Minibinder variants against the ribonuclease P protein component

The starting design is a 71-residue helical minibinder that sits with its first two helices against the ribonuclease P protein component from Bacillales. All structures here are modeled, and every effect on binding is a prediction drawn from them, not a measurement.

Target sequence: MKRTYRLRNRRDFASVFKYGKSTANRYFVLYVLNKREEGSVRIGISVSKKVAKRAVDRNRVKRLVKEVVRQWIGQLPDGVDLIIIARKAAVGLNYRQTEQQLVHVFKKARLDVRDSDAPKR

Starting binder: SNVPPAKLEDILDVVEDLIDNGSSPEEMVQMVFEIFDSPEQREQMAEVARGDGTENADRFLVALLRKMAQQ

This is the structural model for those sequences.
Amino acid sequence: MKRTYRLRNRRDFASVFKYGKSTANRYFVLYVLNKREEGSVRIGISVSKKVAKRAVDRNRVKRLVKEVVRQWIGQLPDGVDLIIIARKAAVGLNYRQTEQQLVHVFKKARLDVRDSDAPKR
Amino acid sequence: SNVPPAKLEDILDVVEDLIDNGSSPEEMVQMVFEIFDSPEQREQMAEVARGDGTENADRFLVALLRKMAQQ
């Protein structure tokens, strides 16, 4: 995921928590802030030690989420900041399962995204 | 008024992850103060966040935020 799509500084995280709306499923929590301004979508991804004790496990979940979101980032509206928080159930999901659960929580938040049109096989 | 407990847990998860990936505990305290802007909440967090060392500051912040979620 390109740096221009990454939510990075503390003030932006704070604004999403303070003013954004949350949606969740069993695997992920999604906070959404519509800033009503132009600019690319920005996304923060969090996997805490409460979710997985080992850094390698947390990094795997974060990598899978980043890769899934990279496939759809062009479908997301401009001027929106997002925070994706993994829940414990997300540990151990493969790429397809991670994608399915992210599609589900994004649609629940009214951010329609489509599964990748990856070739069969 | 009170902060919903689920929101507080989400904030704590993000704070812990950001500190684990190199953010300073001081920056995380500043982030929490921007989210919780009542005078009473800020005063409580400021007292806890002035604890000893970065690891202690992390744990104090987490404990403070959880107490605020239960009010």

Binder helix 1 lies across the target's strands at Y31, S46, V47 and I85, pointing acidic side chains toward the target's K49, K50, R58 and K62. Helix 2 rests on the target helix carrying R10, F13, A14 and F17. Each variant is built on the template, meaning the best design so far, and compared with it. All mutations are in the binder.

1. Introducing K7->D, N21->D and E27->M lowers the predicted affinity. K7 packs on target F17 and hydrogen-bonds to its backbone, whereas D7 makes a backbone hydrogen bond with target Y31, leaving binder A6 to cover F17. D21 gains a salt bridge to target K62, and M27, like the glutamate, only grazes target R10. Losing the lysine's contacts may outweigh the new bridge. The template stays.

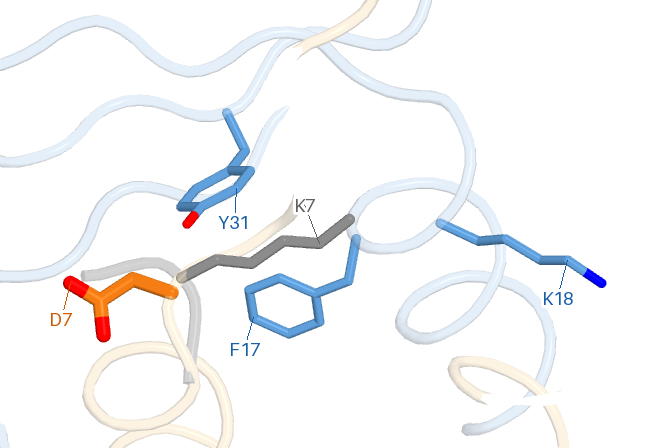
K7->D near target F17, K18 and Y31, with the old side chain in gray, the new one in orange and target residues in blue. Throughout, dashed lines are the polar contacts of just the one model drawn; some don't hold up in repeat predictions, and the text doesn't count them.

2. With M31->R, predicted affinity falls. The methionine in helix 2 lies against target R10, F13 and A14. The arginine keeps F13 and reaches target R11, hydrogen-bonding to its backbone, but leaves R10 and A14; binder Q30 also comes off R10. A charged group probably suits this partly nonpolar patch poorly, and the mutation is dropped.

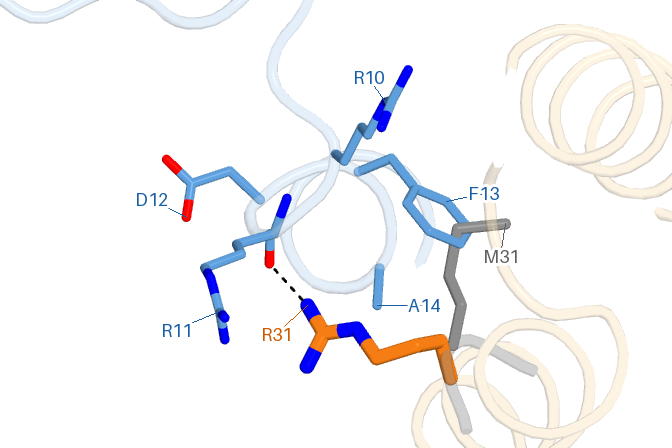
M31->R with target R10, R11, F13 and A14.

3. The binder bearing A6->F, D17->E and D20->A is predicted to stick less well than the template. A20 gives up the aspartate's salt bridges to target K49 and R58. E17 still pairs with target K62 and hydrogen-bonds to S46, but no longer packs on S46 and V47. F6 merely brushes the target. The lost bridges are a plausible cost, though not tested alone, and nothing is kept.

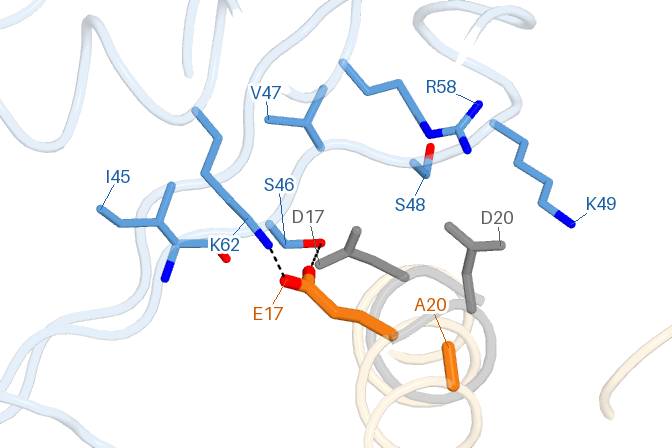
D17->E and D20->A with target S46, V47, K49, R58 and K62.

4. For the E9->S, I11->F and E34->K variant, the modeled interface binds much worse. S9 loses the salt bridge to target K50, and K34 puts a positive charge beside target R11. F11 packs on target F17 as the isoleucine does. Making the binder more positive against such a basic surface likely hurts, so the template is unchanged.

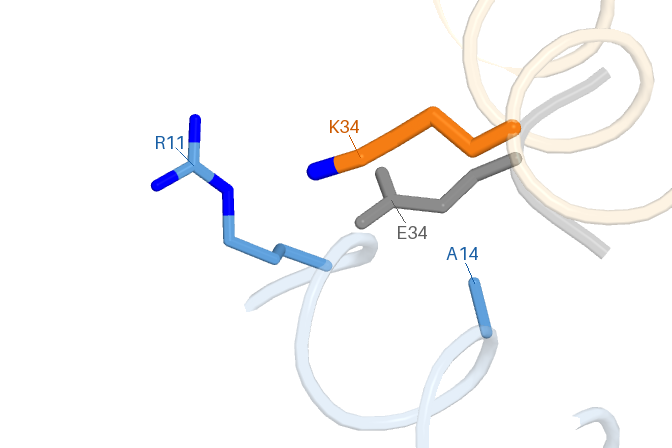
E34->K beside target R11 and A14.

5. Under I11->W, D17->Q and I35->K, predicted affinity goes down sharply. The variant has no reliable placement on the target, so only the old contacts offer clues. Binder I11 and I35 both pack on target F17, and D17 pairs with target K62. Added bulk, a lost negative charge or a lysine on a nonpolar patch could each be responsible. All are discarded.

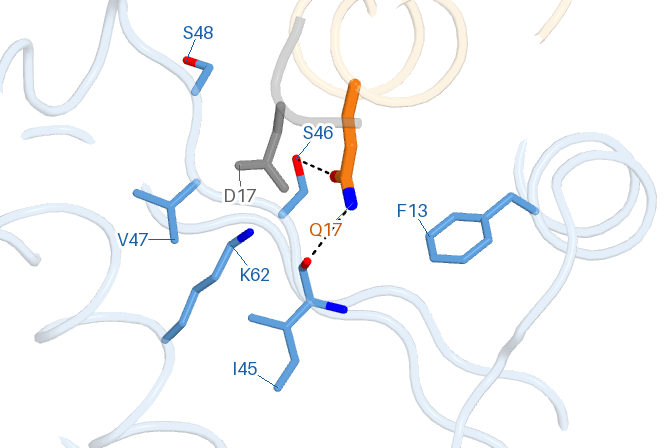
D17->Q with target S46, V47, S48 and K62.

6. Introducing D13->L, L18->R and N56->E raises the predicted affinity. L13 gives up a salt bridge to target K50 but packs on S48, K50 and I85, extending the nonpolar contact. R18 stays against target F13 and adds a hydrogen bond to the backbone of target R8. E56 only grazes K50, while binder E16 now hydrogen-bonds to target S48 and the K49 backbone, and packs on K49. The credit cannot be divided, and all three mutations enter the template.

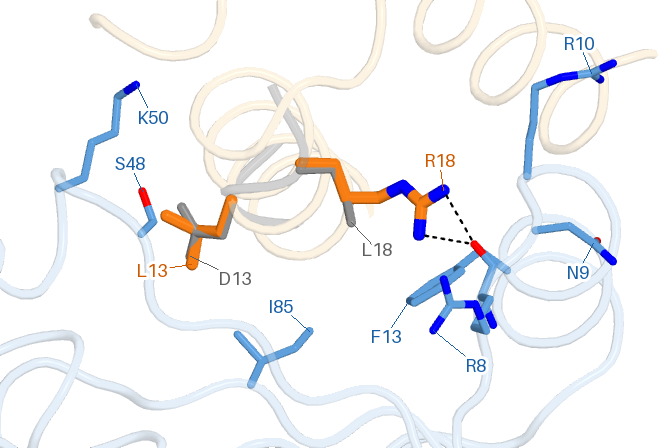
D13->L and L18->R with target R8, F13, S48, K50 and I85.

7. With E27->D, predicted affinity holds steady. Both acids pack on target R10, so the shorter side chain apparently reaches far enough while preserving the charge. The template retains E27.

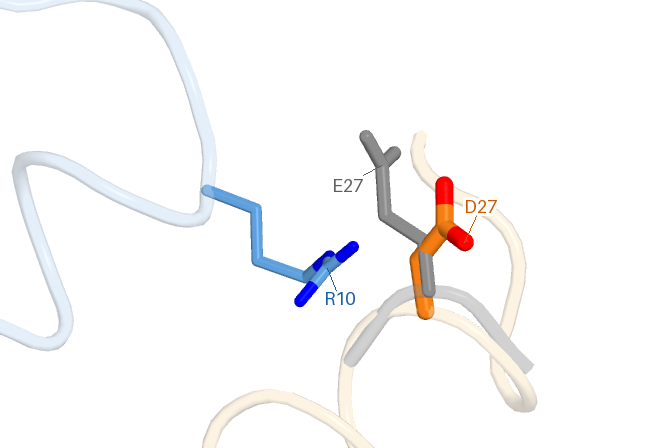
E27->D beside target R10.

8. The binder bearing I11->W, E16->Q and D20->W is expected to stick far less well than the template. Modeling finds no dependable pose for it. The mutations remove the acid contacting target S48 and K49 and the acid bridging K49 and R58, and put a large ring where isoleucine meets target F17. Lost charge pairing or crowding could explain the result, and none is retained.

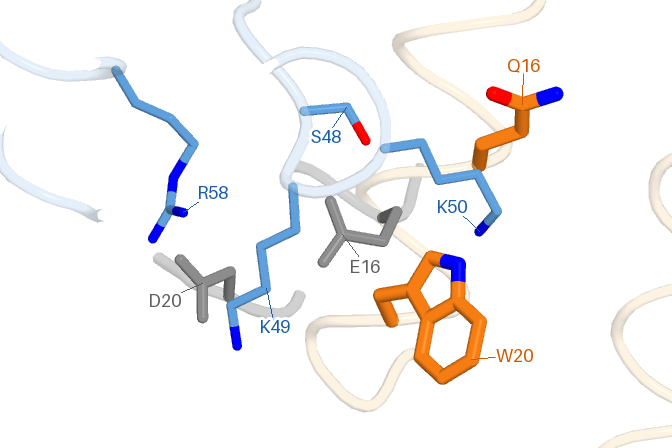
D20->W and E16->Q, laid onto the template's pose, with target S48, K49, K50 and R58.

9. For the D17->V variant, the interface is predicted to bind much worse, and its arrangement becomes uncertain. In the template, D17 hydrogen-bonds to target S46, packs on S46 and V47, and forms a salt bridge with K62. Valine is of similar size but offers neither the hydrogen bond nor the charge. This lone mutation suggests that the aspartate anchors helix 1, and D17 stays.

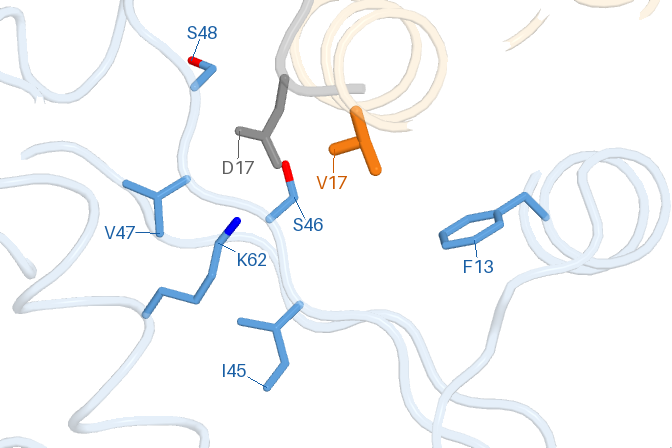
D17->V with target S46, V47, S48 and K62.

10. Under D10->Y, E27->I and E34->Q, predicted affinity drops steeply, with no trustworthy docking. Binder D10 hydrogen-bonds to target Y31 and packs on Y31 and I85, a site where tyrosine may be too large. The other mutations strip away acids next to target R10, including the salt bridge from E34. The template stands.

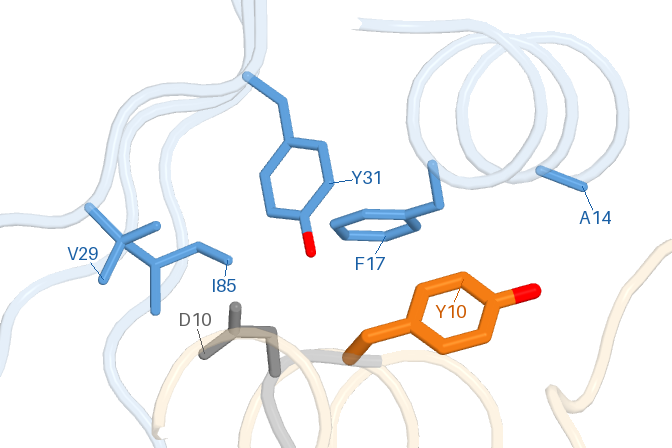
D10->Y with target F17, V29, Y31 and I85.

11. Introducing Q70->A leaves the predicted affinity about the same. Neither residue, near the end of helix 4, makes steady contact with the target, which fits the lack of effect. The mutation is not adopted.

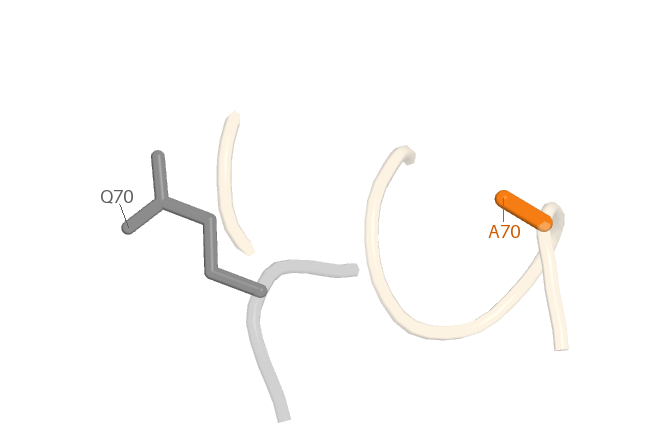
Q70->A, with the old binder laid onto the new pose and no target residue close enough to draw.

12. With M31->L, predicted affinity is essentially unchanged. Leucine covers target R10 and A14 as methionine does, and also touches F13. Set beside the arginine of variant 2, this suggests a preference for a medium-sized nonpolar side chain. M31 remains in the template.

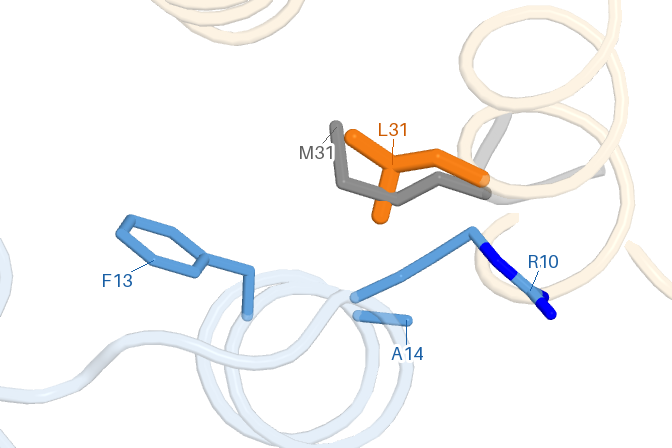
M31->L with target R10, F13 and A14.

13. The binder bearing D10->N is predicted to stick about as well as the template. Asparagine keeps the hydrogen bond to target Y31 and the packing on Y31 and I85, and adds contact with V29. Size and hydrogen bonding therefore seem to matter more here than charge. The template keeps D10.

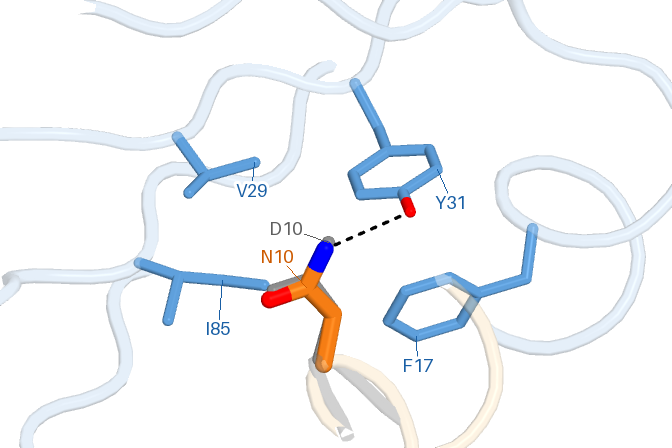
D10->N with target F17, V29, Y31 and I85.

14. For the D10->E, I11->V and E16->D variant, predicted binding is far worse, and no convincing pose emerges. Each mutation preserves chemistry but changes reach: longer at target Y31, shorter at F17, and shorter at S48 and K49. Helix 1 may depend on a close geometric fit, although no single mutation can be blamed. The set is dropped.

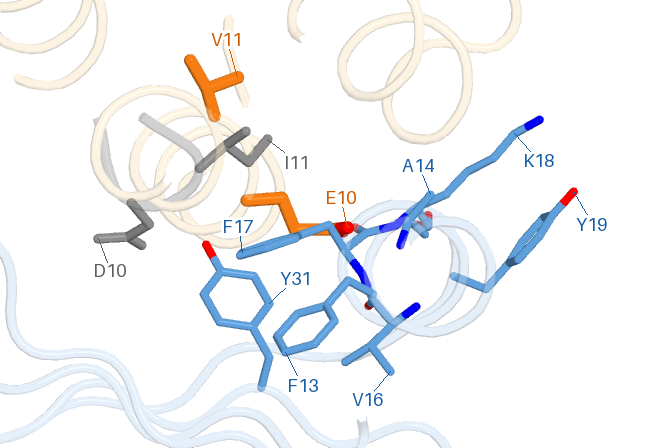
D10->E and I11->V, laid onto the template's pose, with target F13, F17 and Y31.

15. Under E27->R, M31->E and E56->K, predicted affinity goes down a long way. R27 loses contact with target R10, E31 trades target R10 and A14 for F13, and K56 no longer grazes target K50. Binder Q30 and E16 also pull away from R10 and K49, respectively. Reversed charges facing basic residues and an acid on the nonpolar patch probably cost affinity together. None goes forward.

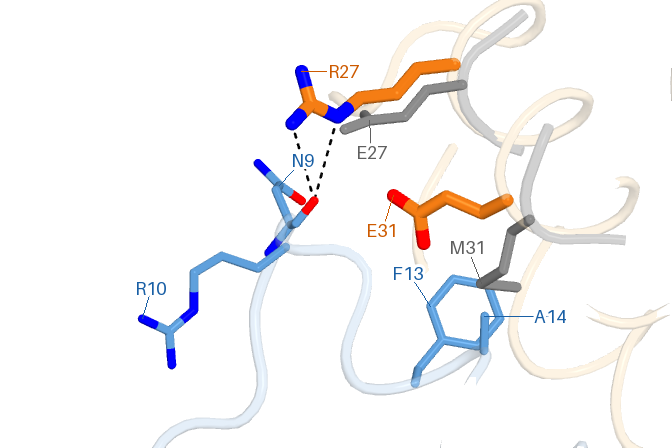
M31->E and E27->R with target R10, F13 and A14.

16. Introducing K7->R, E34->Q and I35->R greatly lowers the predicted affinity. Like D7 earlier, R7 leaves target F17 for a backbone hydrogen bond with Y31. Q34 loses the salt bridge to target R10, and R35 abandons the isoleucine's packing on target A14, F17 and K18. The bridge from binder D37 to K18 also disappears. Helix 2 seems to lose both nonpolar and ionic support, and the template is left alone.

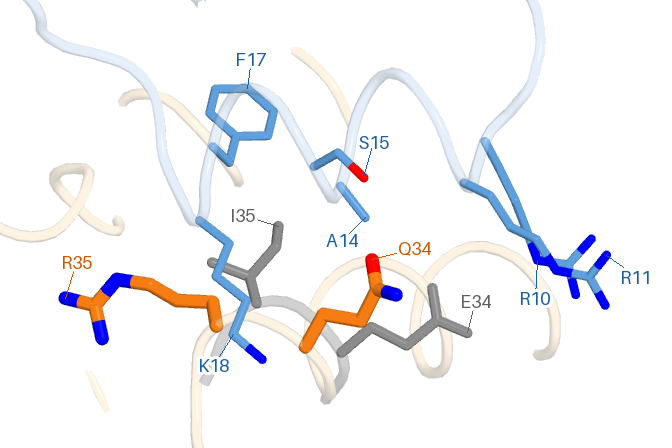
E34->Q and I35->R with target R10, A14, F17 and K18.

17. With Q30->N, predicted affinity rises substantially. Both amides pack on target R10, so the local contact does not explain the gain. Elsewhere, binder E34 gains a salt bridge to target R11, and binder D52 packs on target K50 and makes a backbone hydrogen bond with it. Binder E16 lets go of target K49, and I35 of K18. The shorter side chain may let the binder settle differently. N30 joins the template.

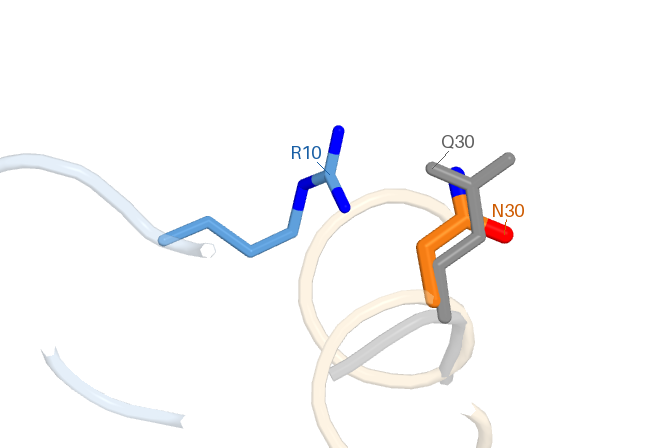
Q30->N beside target R10.

18. The binder bearing D17->E is expected to stick less well than the template. Glutamate keeps the hydrogen bonds to target S46 and the V47 backbone and the salt bridge to K62, and adds packing on S48. However, binder D10 loses target V29, E16 loses its hydrogen bond to S48, and R18 comes off target F13. The extra length probably nudges helix 1 out of place, so D17 is retained.

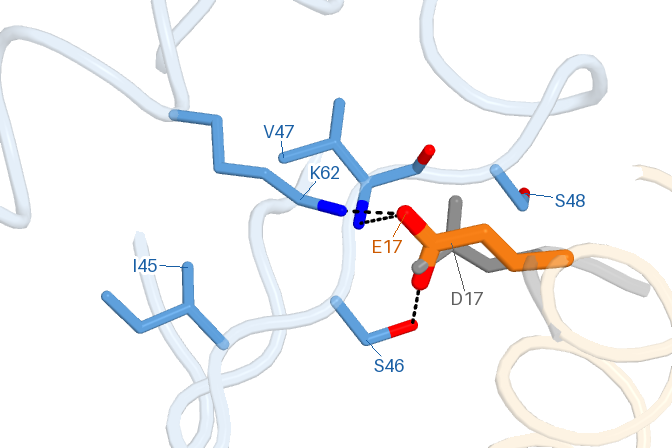
D17->E with target S46, V47, S48 and K62.

The best design overall is variant 17, carrying D13->L, L18->R, Q30->N and N56->E. Its interface is confidently modeled, and it is predicted to bind far better than the starting design.

Final binder: SNVPPAKLEDILLVVEDRIDNGSSPEEMVNMVFEIFDSPEQREQMAEVARGDGTEEADRFLVALLRKMAQQ

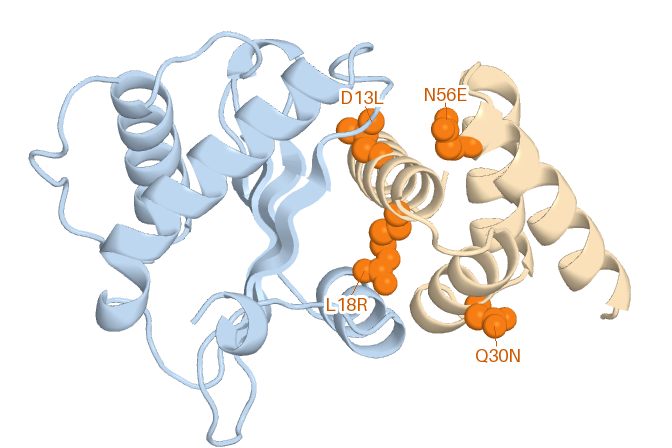
The final complex, with the target in pale blue, the binder in pale orange and side chains that differ from the start as orange spheres.

Against this target, the predictions favor a nonpolar core bordered by acids. Binder I11, L13, V14, M31 and I35 cover target F13, A14, F17 and I85, and leucine serves equally at binder position 31. Position 17 wants aspartate to meet target S46, V47 and K62, while position 10 accepts aspartate or asparagine against target Y31. Around the edge, binder D20 pairs with target K49 and R58, E34 with R10 and R11, D37 with K18, D52 with K50, and E56 with K49. Asparagine is favored over glutamine at position 30, and binder K7 and R18 make hydrogen bonds to the target backbone.

The predictions disfavor valine or glutamate at position 17 and arginine at 31. On weaker evidence, from combined mutations, they also argue against resizing positions 10 and 11, placing charges at 31 or 35, and removing or reversing the acids at 20 and 34.